User: My target is an excisionase family DNA binding protein from Microbacterium: MTRTAIGEVLPDILFVPEVAERLRRSVDSVRWLINTKQLKAAKLGGRVCVRSSDLEKFIEDAFAEAS

My starting binder is this nanobody: QLQLQESGPGLVKPSETLSLTCTVSGGSDSSYITLYGWIRQPPGKGLEWIGHIIEGFSPRYNPSLENRVTISVDTSKNQFSLKLSSVTAADTAVYYCARGELDLQTGELRSYRGQGTLVTVSS

A model of the two together, with the target as the first chain:
């Protein structure tokens, strides 16, 4: 079995460290994106989190702007 | 250099499933976020987006096709595929696979597209 990250289903909610891993950016960079409202986020039990669909839209928008 | 090549039958009968594979050759850079996509161009018409997969996410499809289309990726074989079921003559087109590589820190985008393969739907 050689399923890659592309074949895996992401959880509905990601916390900042998981977001950083997916974006290939530091935790501090992710916090900056959230603080500047570039990446939509919420709080769950006092922890900052990001919906998988909002993360995907952020990446899709980045592809569109770069093209 | 990274290259994309479509493969699969050029002739498909109506009501059957169109199946194409895109083989990726050359190096990849794990520092980029990767998008795998399929587009098509029917004769005399513009390009139509079929769907894509962004690495780590579920497939996204053109709403007009979404109940008939499946896109998948097999990174162990450096391949990704398209299946389009229940085809009609309207699905006759040149089909292209595409790959985007994006560095979110710099905004650098590298875009790759295959040369295209004609698929004709005919009895």
């Amino acid at each position: 079995m050689t399923r890659t990250a592309i074949g895996e289903v992401l959880p509905d909610i990601l916390f900042v460290p998981e977001v950083a891993e997916r974006l290939r950016r530091s935790v501090d960079s992710v916090r900056w994106l959230i603080n500047t409202k570039q990446l939509k986020a919420a709080k769950l039990g006092g922890r900052v989190c990001v919906r998988s669909s909002d993360l995907e839209k952020f990446i899709e928008d980045a592809f569109a702007e770069a093209s | 250099q990274l290259q994309l090549q479509e493969s699969g039958p050029g002739l498909v009968k109506p009501s059957e499933t169109l199946s194409l594979t895109c083989t990726v050759s050359g190096g990849s850079d794990s520092s980029y976020i990767t998008l795998y996509g399929w587009i098509r161009q029917p004769p005399g018409k513009g390009l139509e987006w079929i769907g894509h997969i962004i690495e780590g996410f579920s497939p996204r499809y053109n709403p007009s096709l979404e109940n008939r289309v499946t896109i998948s990726v097999d990174t162990s074989k450096n391949q990704f595929s398209l299946k389009l079921s229940s085809v009609t003559a309207a699905d006759t087109a040149v089909y292209y696979c595409a790959r985007g590589e994006l560095d979110l820190q710099t905004g650098e985008l590298r875009s790759y597209r295959g040369q295209g393969t004609l698929v004709t739907v005919s009895s």

How does it sit on the target?

Model: The structures and binding outcomes here are computed, and none has been measured. Numbering runs sequentially along each chain, not by an antibody scheme.

All three binding loops meet a hydrophobic, helical surface that includes the target's L23, I59 and F63. The binder's CDR1 supplies I33 and L35, CDR2 supplies I54 and F57, and CDR3 supplies L102, L104 and L109. Polar contacts reach the target's R24, E56 and E60.

User: Binder E55 forms a salt bridge with target R24. True or false: E to I at position 55 weakens predicted binding.

Model: False; predicted binding barely shifts, and the start remains the current lead. I55 makes no steady contact, but binder I53 and S58 pick up target A5 and R3, which may offset the lost bridge.

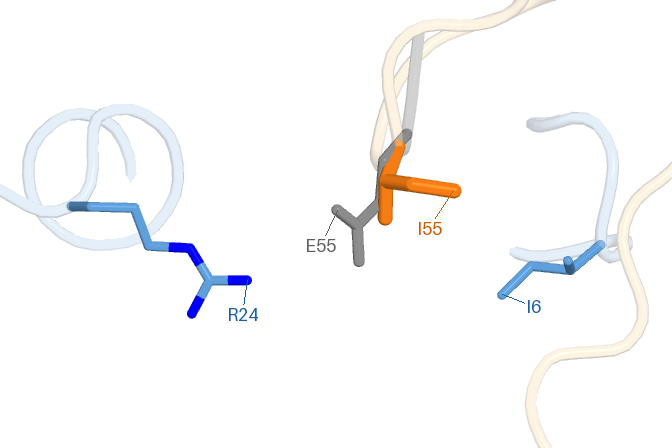
E to I at position 55 near target I6 and R24, with the old side chain gray, the new one orange and target residues blue. Each close-up shows one of several predicted models, with close polar atoms joined by dashes; only those that persist from model to model count as bonds in the text.

User: Binder L104 rests against target L23 and F58. Is binding better after L to D at position 104, or not?

Model: Not. It is predicted to be worse. No reliable pose emerges, but a charge probably suits this hydrophobic patch poorly.

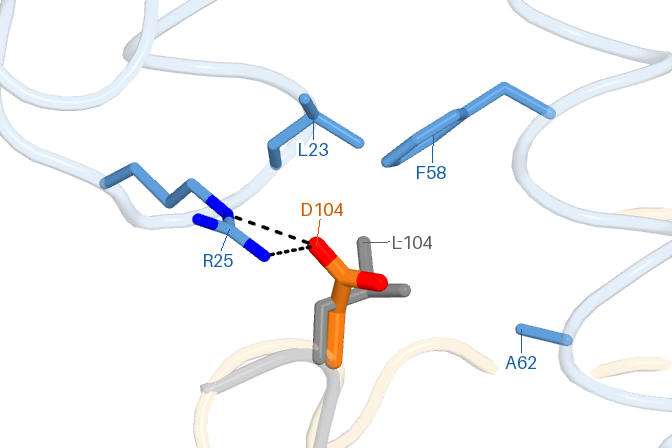
L to D at position 104, with target L23, R25, F58 and A62.

User: In CDR3, Q105 grazes target R25. Would Q to D at position 105 be worth keeping?

Model: Not especially; modelled binding barely changes, so it is left out. D105 forms a salt bridge with target R25, perhaps gaining only what it costs to strip water from the charges.

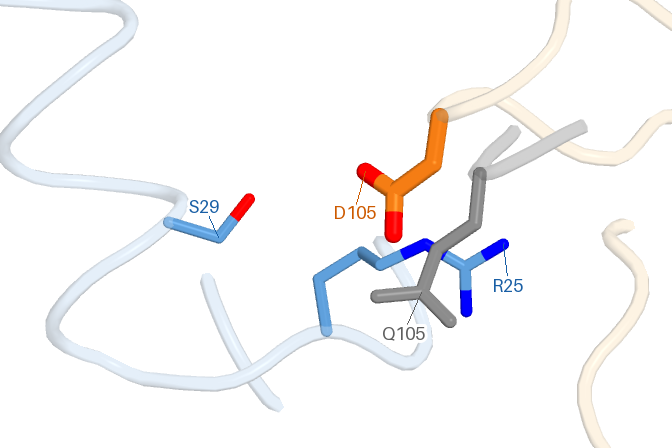
Q to D at position 105, with target R25 and S29.

User: In the same loop, G107 brushes target A66. True or false: G to K at position 107 makes a weaker binder.

Model: False, it is predicted to be stronger, and this mutant becomes the current lead. K107 only skims target E65 and A66, while binder I53 gains target A5 and binder F57 loses target L10. Attraction to E65 may help, though the contacts offer no clear explanation.

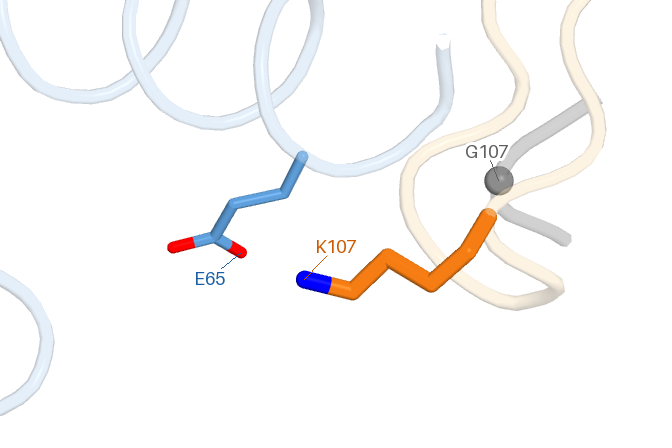
G to K at position 107, with target E65.

User: In CDR2, H52 hydrogen-bonds to target E60. Is binding better after H to K at position 52, or not?

Model: Better, yes, by a large predicted margin, so the edit joins K107 in the current lead. K52 forms a salt bridge with target E60, and binder F57 gains target R22. Lysine's dependable positive charge likely suits the acid better than a mostly neutral histidine.

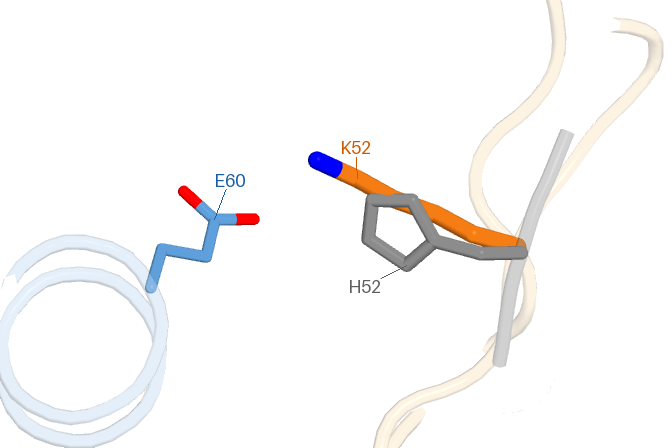
H to K at position 52, with target E60.

User: Binder I33 now lies against target L23 and F63. Would I to F at position 33 be worth keeping?

Model: No, predicted binding declines. F33 touches both and target I59, and binder K107 bridges to target E65. However, binder S30, F57 and L104 lose target R24, R22 and F58 respectively, suggesting that the ring displaces its neighbours.

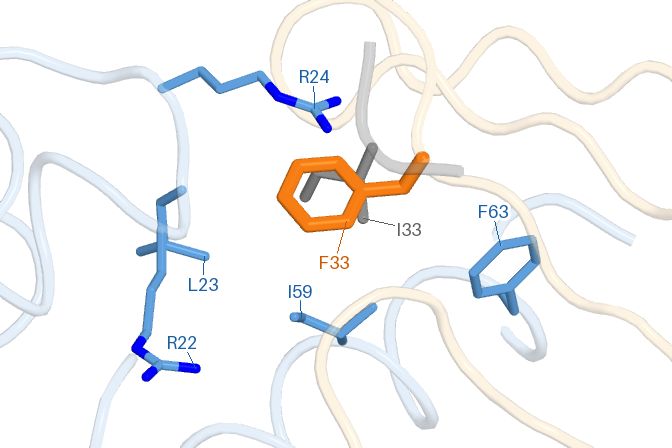
I to F at position 33, with target L23, I59 and F63.

User: Binder L35 leans on target F63. True or false: L to I at position 35 weakens binding.

Model: True, it is predicted to weaken. I35 still meets F63, but binder F57 loses target R22. Branching closer to the backbone may spoil the fit.

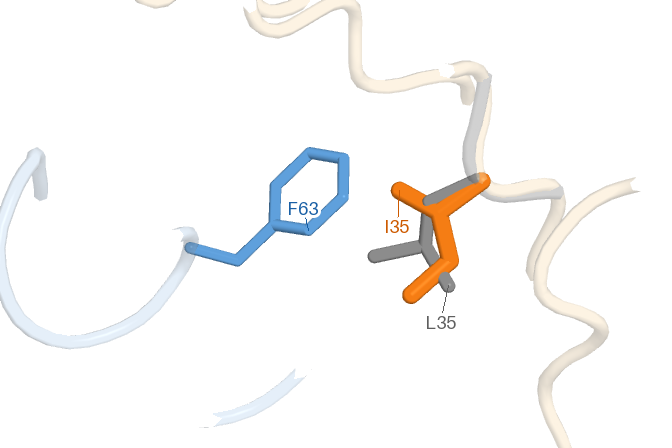
L to I at position 35, with target F63.

User: In CDR1, S30 has a backbone hydrogen bond to target R24. Is binding better after S to P at position 30, or not?

Model: Better, the prediction says, and P30 joins K52 and K107 in the current lead. The same bond persists, so contacts do not explain the gain. Proline may stiffen the loop in a useful shape.

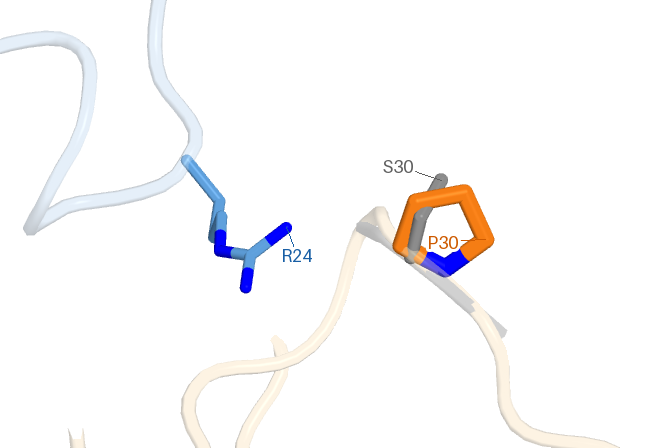
S to P at position 30, with target R24.

User: In this lead, binder I33 contacts target L23, I59 and F63. Would I to W at position 33 be worth adopting?

Model: No, computed binding falls sharply. The mutant cannot be placed with confidence, plausibly because tryptophan is too bulky for the site.

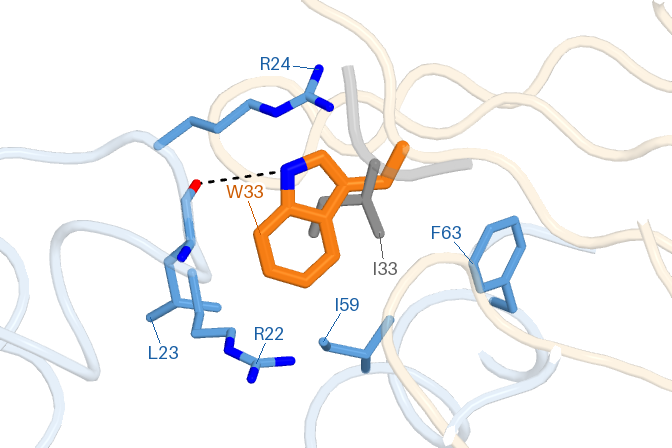
I to W at position 33, with target L23, I59 and F63.

User: Take that same isoleucine and its three partners. True or false: I to S at position 33 weakens binding.

Model: True, it is predicted to be far weaker. S33 keeps only target F63, and binder P30 and F57 lose target R24 and R22. A small polar side chain probably leaves the hydrophobic space unfilled.

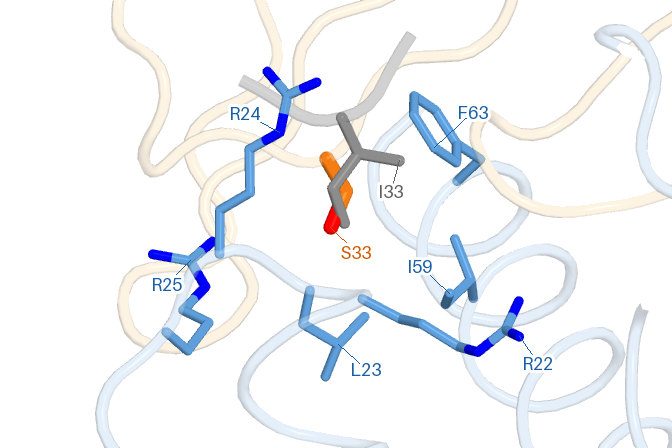
I to S at position 33, with target L23, R24, I59 and F63.

User: Binder F57 nestles among target L10, R22, S52, L55, E56 and I59, with a backbone hydrogen bond to target A5. Is binding better after F to L at position 57, or not?

Model: Not. It is predicted to be much worse. L57 retains only target E56 and I59, and binder K52 and S58 lose their bonds to target E60 and R3. New contacts from binder I54, R60 and K107 apparently cannot compensate. The broad ring likely anchors CDR2.

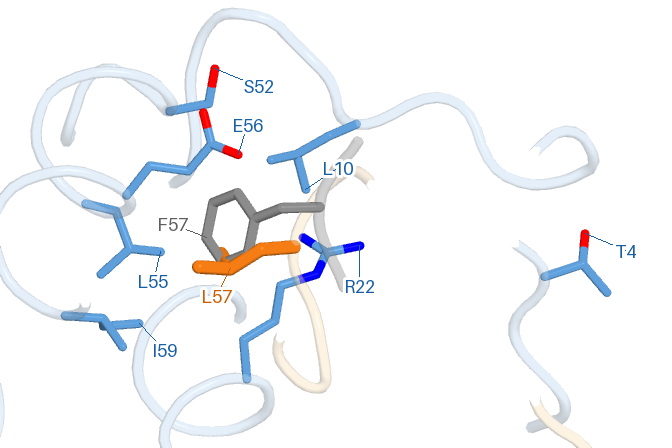
F to L at position 57, with target L10, R22, S52, L55, E56 and I59.

User: In CDR2, R60 forms a salt bridge with target E56. Would R to G at position 60 be worth keeping?

Model: No, expected binding declines. G60 has no lasting target contact, so the missing charge pair is the likely cause, perhaps along with a looser backbone.

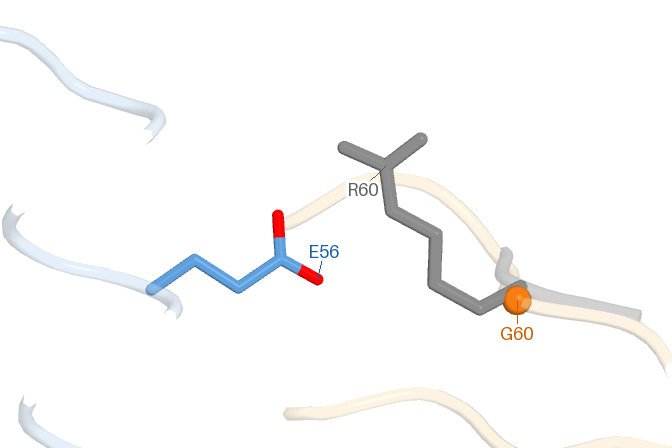
R to G at position 60, with target E56.

User: In CDR3, G100 just reaches target F63. True or false: G to L at position 100 weakens binding.

Model: False; modelled binding hardly moves, and the current lead stands. L100 settles against F63 while binder I54 loses target E60, so the effects may cancel.

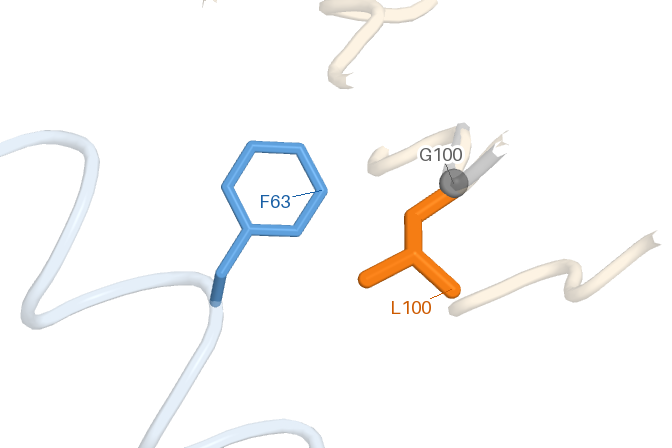
G to L at position 100, with target F63.

User: Binder Q105 now rests on target R25. Is binding better after Q to L at position 105, or not?

Model: Not. The prediction is worse. L105 still touches R25 and binder D103 gains a salt bridge to it, but binder L104 and F57 lose target R25 and R22. Since aspartate is tolerated in the starting design, this spot may prefer a polar side chain.

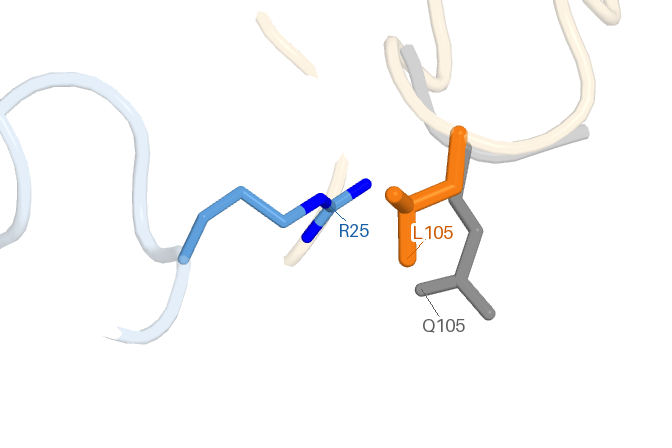
Q to L at position 105, with target R25.

User: Binder K52 pairs with target E60. Would K to V at position 52 be worth keeping?

Model: No, predicted binding drops steeply. V52 makes no steady contact, and although binder R60 now bridges to target E60, that seems a poor substitute. Valine lacks both the reach and the charge that appear to matter here.

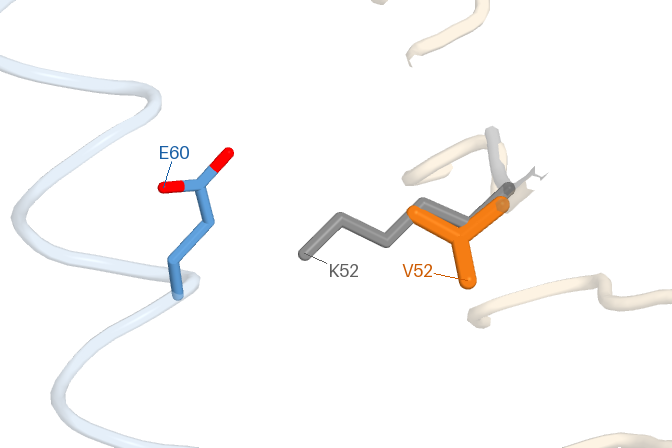
K to V at position 52, with target E60.

User: Binder I33 sits against target L23, I59 and F63. True or false: I to T at position 33 weakens binding.

Model: True, and the predicted loss is large. T33 only grazes target R24, I59 and F63. Binder Y32 gains a backbone hydrogen bond to R24, while binder F57 loses target R22. Threonine branches like isoleucine but is probably too small and polar.

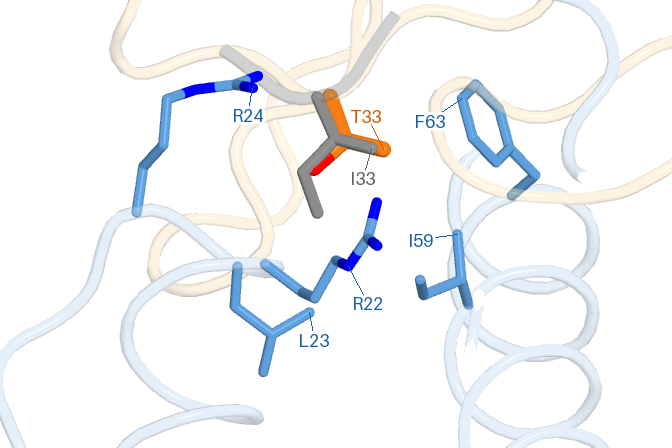
I to T at position 33, with target L23, R24, I59 and F63.

User: Binder L35 contacts target F63. Is binding better after L to S at position 35, or not?

Model: Not. It is computed to be far worse. S35 still touches F63, but binder R60 replaces binder K52 in the bridge to target E60, and binder F57 loses target R22. Leucine's bulk and shape may support the neighbouring CDR2 contacts.

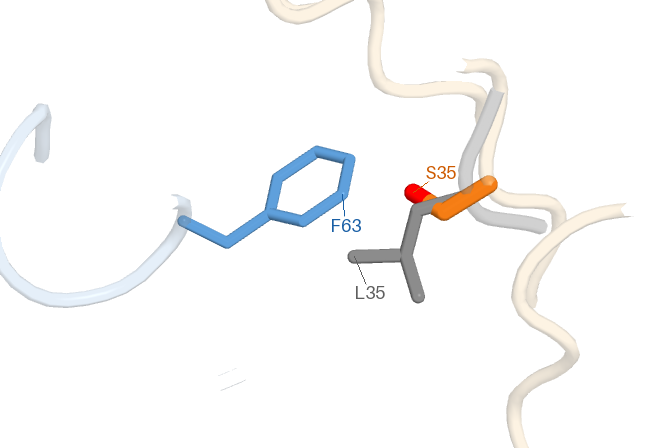
L to S at position 35, with target F63.

User: Which design ranks highest overall?

Model: The one combining S to P at position 30, H to K at position 52 and G to K at position 107. It has a confidently modelled interface and is predicted to bind far better than the start.

Its sequence is: QLQLQESGPGLVKPSETLSLTCTVSGGSDPSYITLYGWIRQPPGKGLEWIGKIIEGFSPRYNPSLENRVTISVDTSKNQFSLKLSSVTAADTAVYYCARGELDLQTKELRSYRGQGTLVTVSS

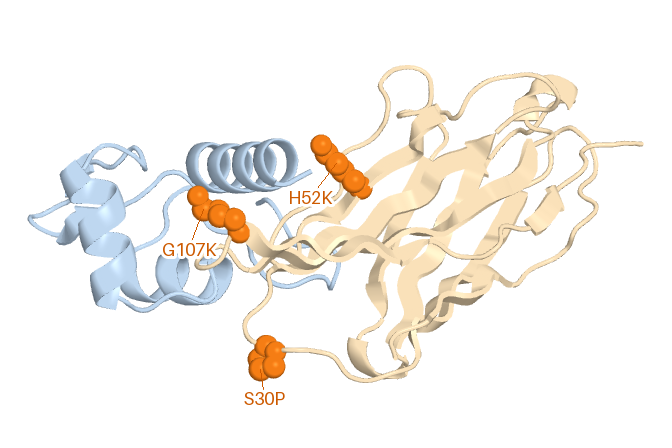
The whole final complex, with the target pale blue, the binder pale orange and side chains that differ from the start as orange spheres.

User: What does this target want from a binder?

Model: The predictions favor closely fitted hydrophobic side chains over the target's helices. On the binder, that means isoleucine at 33 against target L23, I59 and F63, leucine at 35 against target F63, phenylalanine at 57 among target L10, L55 and I59, and leucine at 104 against target L23 and F58.

Around that core, they favor positive charges facing the target's acids: binder K52 with target E60, and binder R60 with target E56. Binder P30 and K107 also help, for less certain reasons. An added contact alone, as with binder D105 or L100, need not improve predicted binding.

They argue against aromatic or small polar residues at binder position 33, isoleucine or serine at 35, leucine at 57 or 105, aspartate at 104, and removing the positive charge at 52 or 60.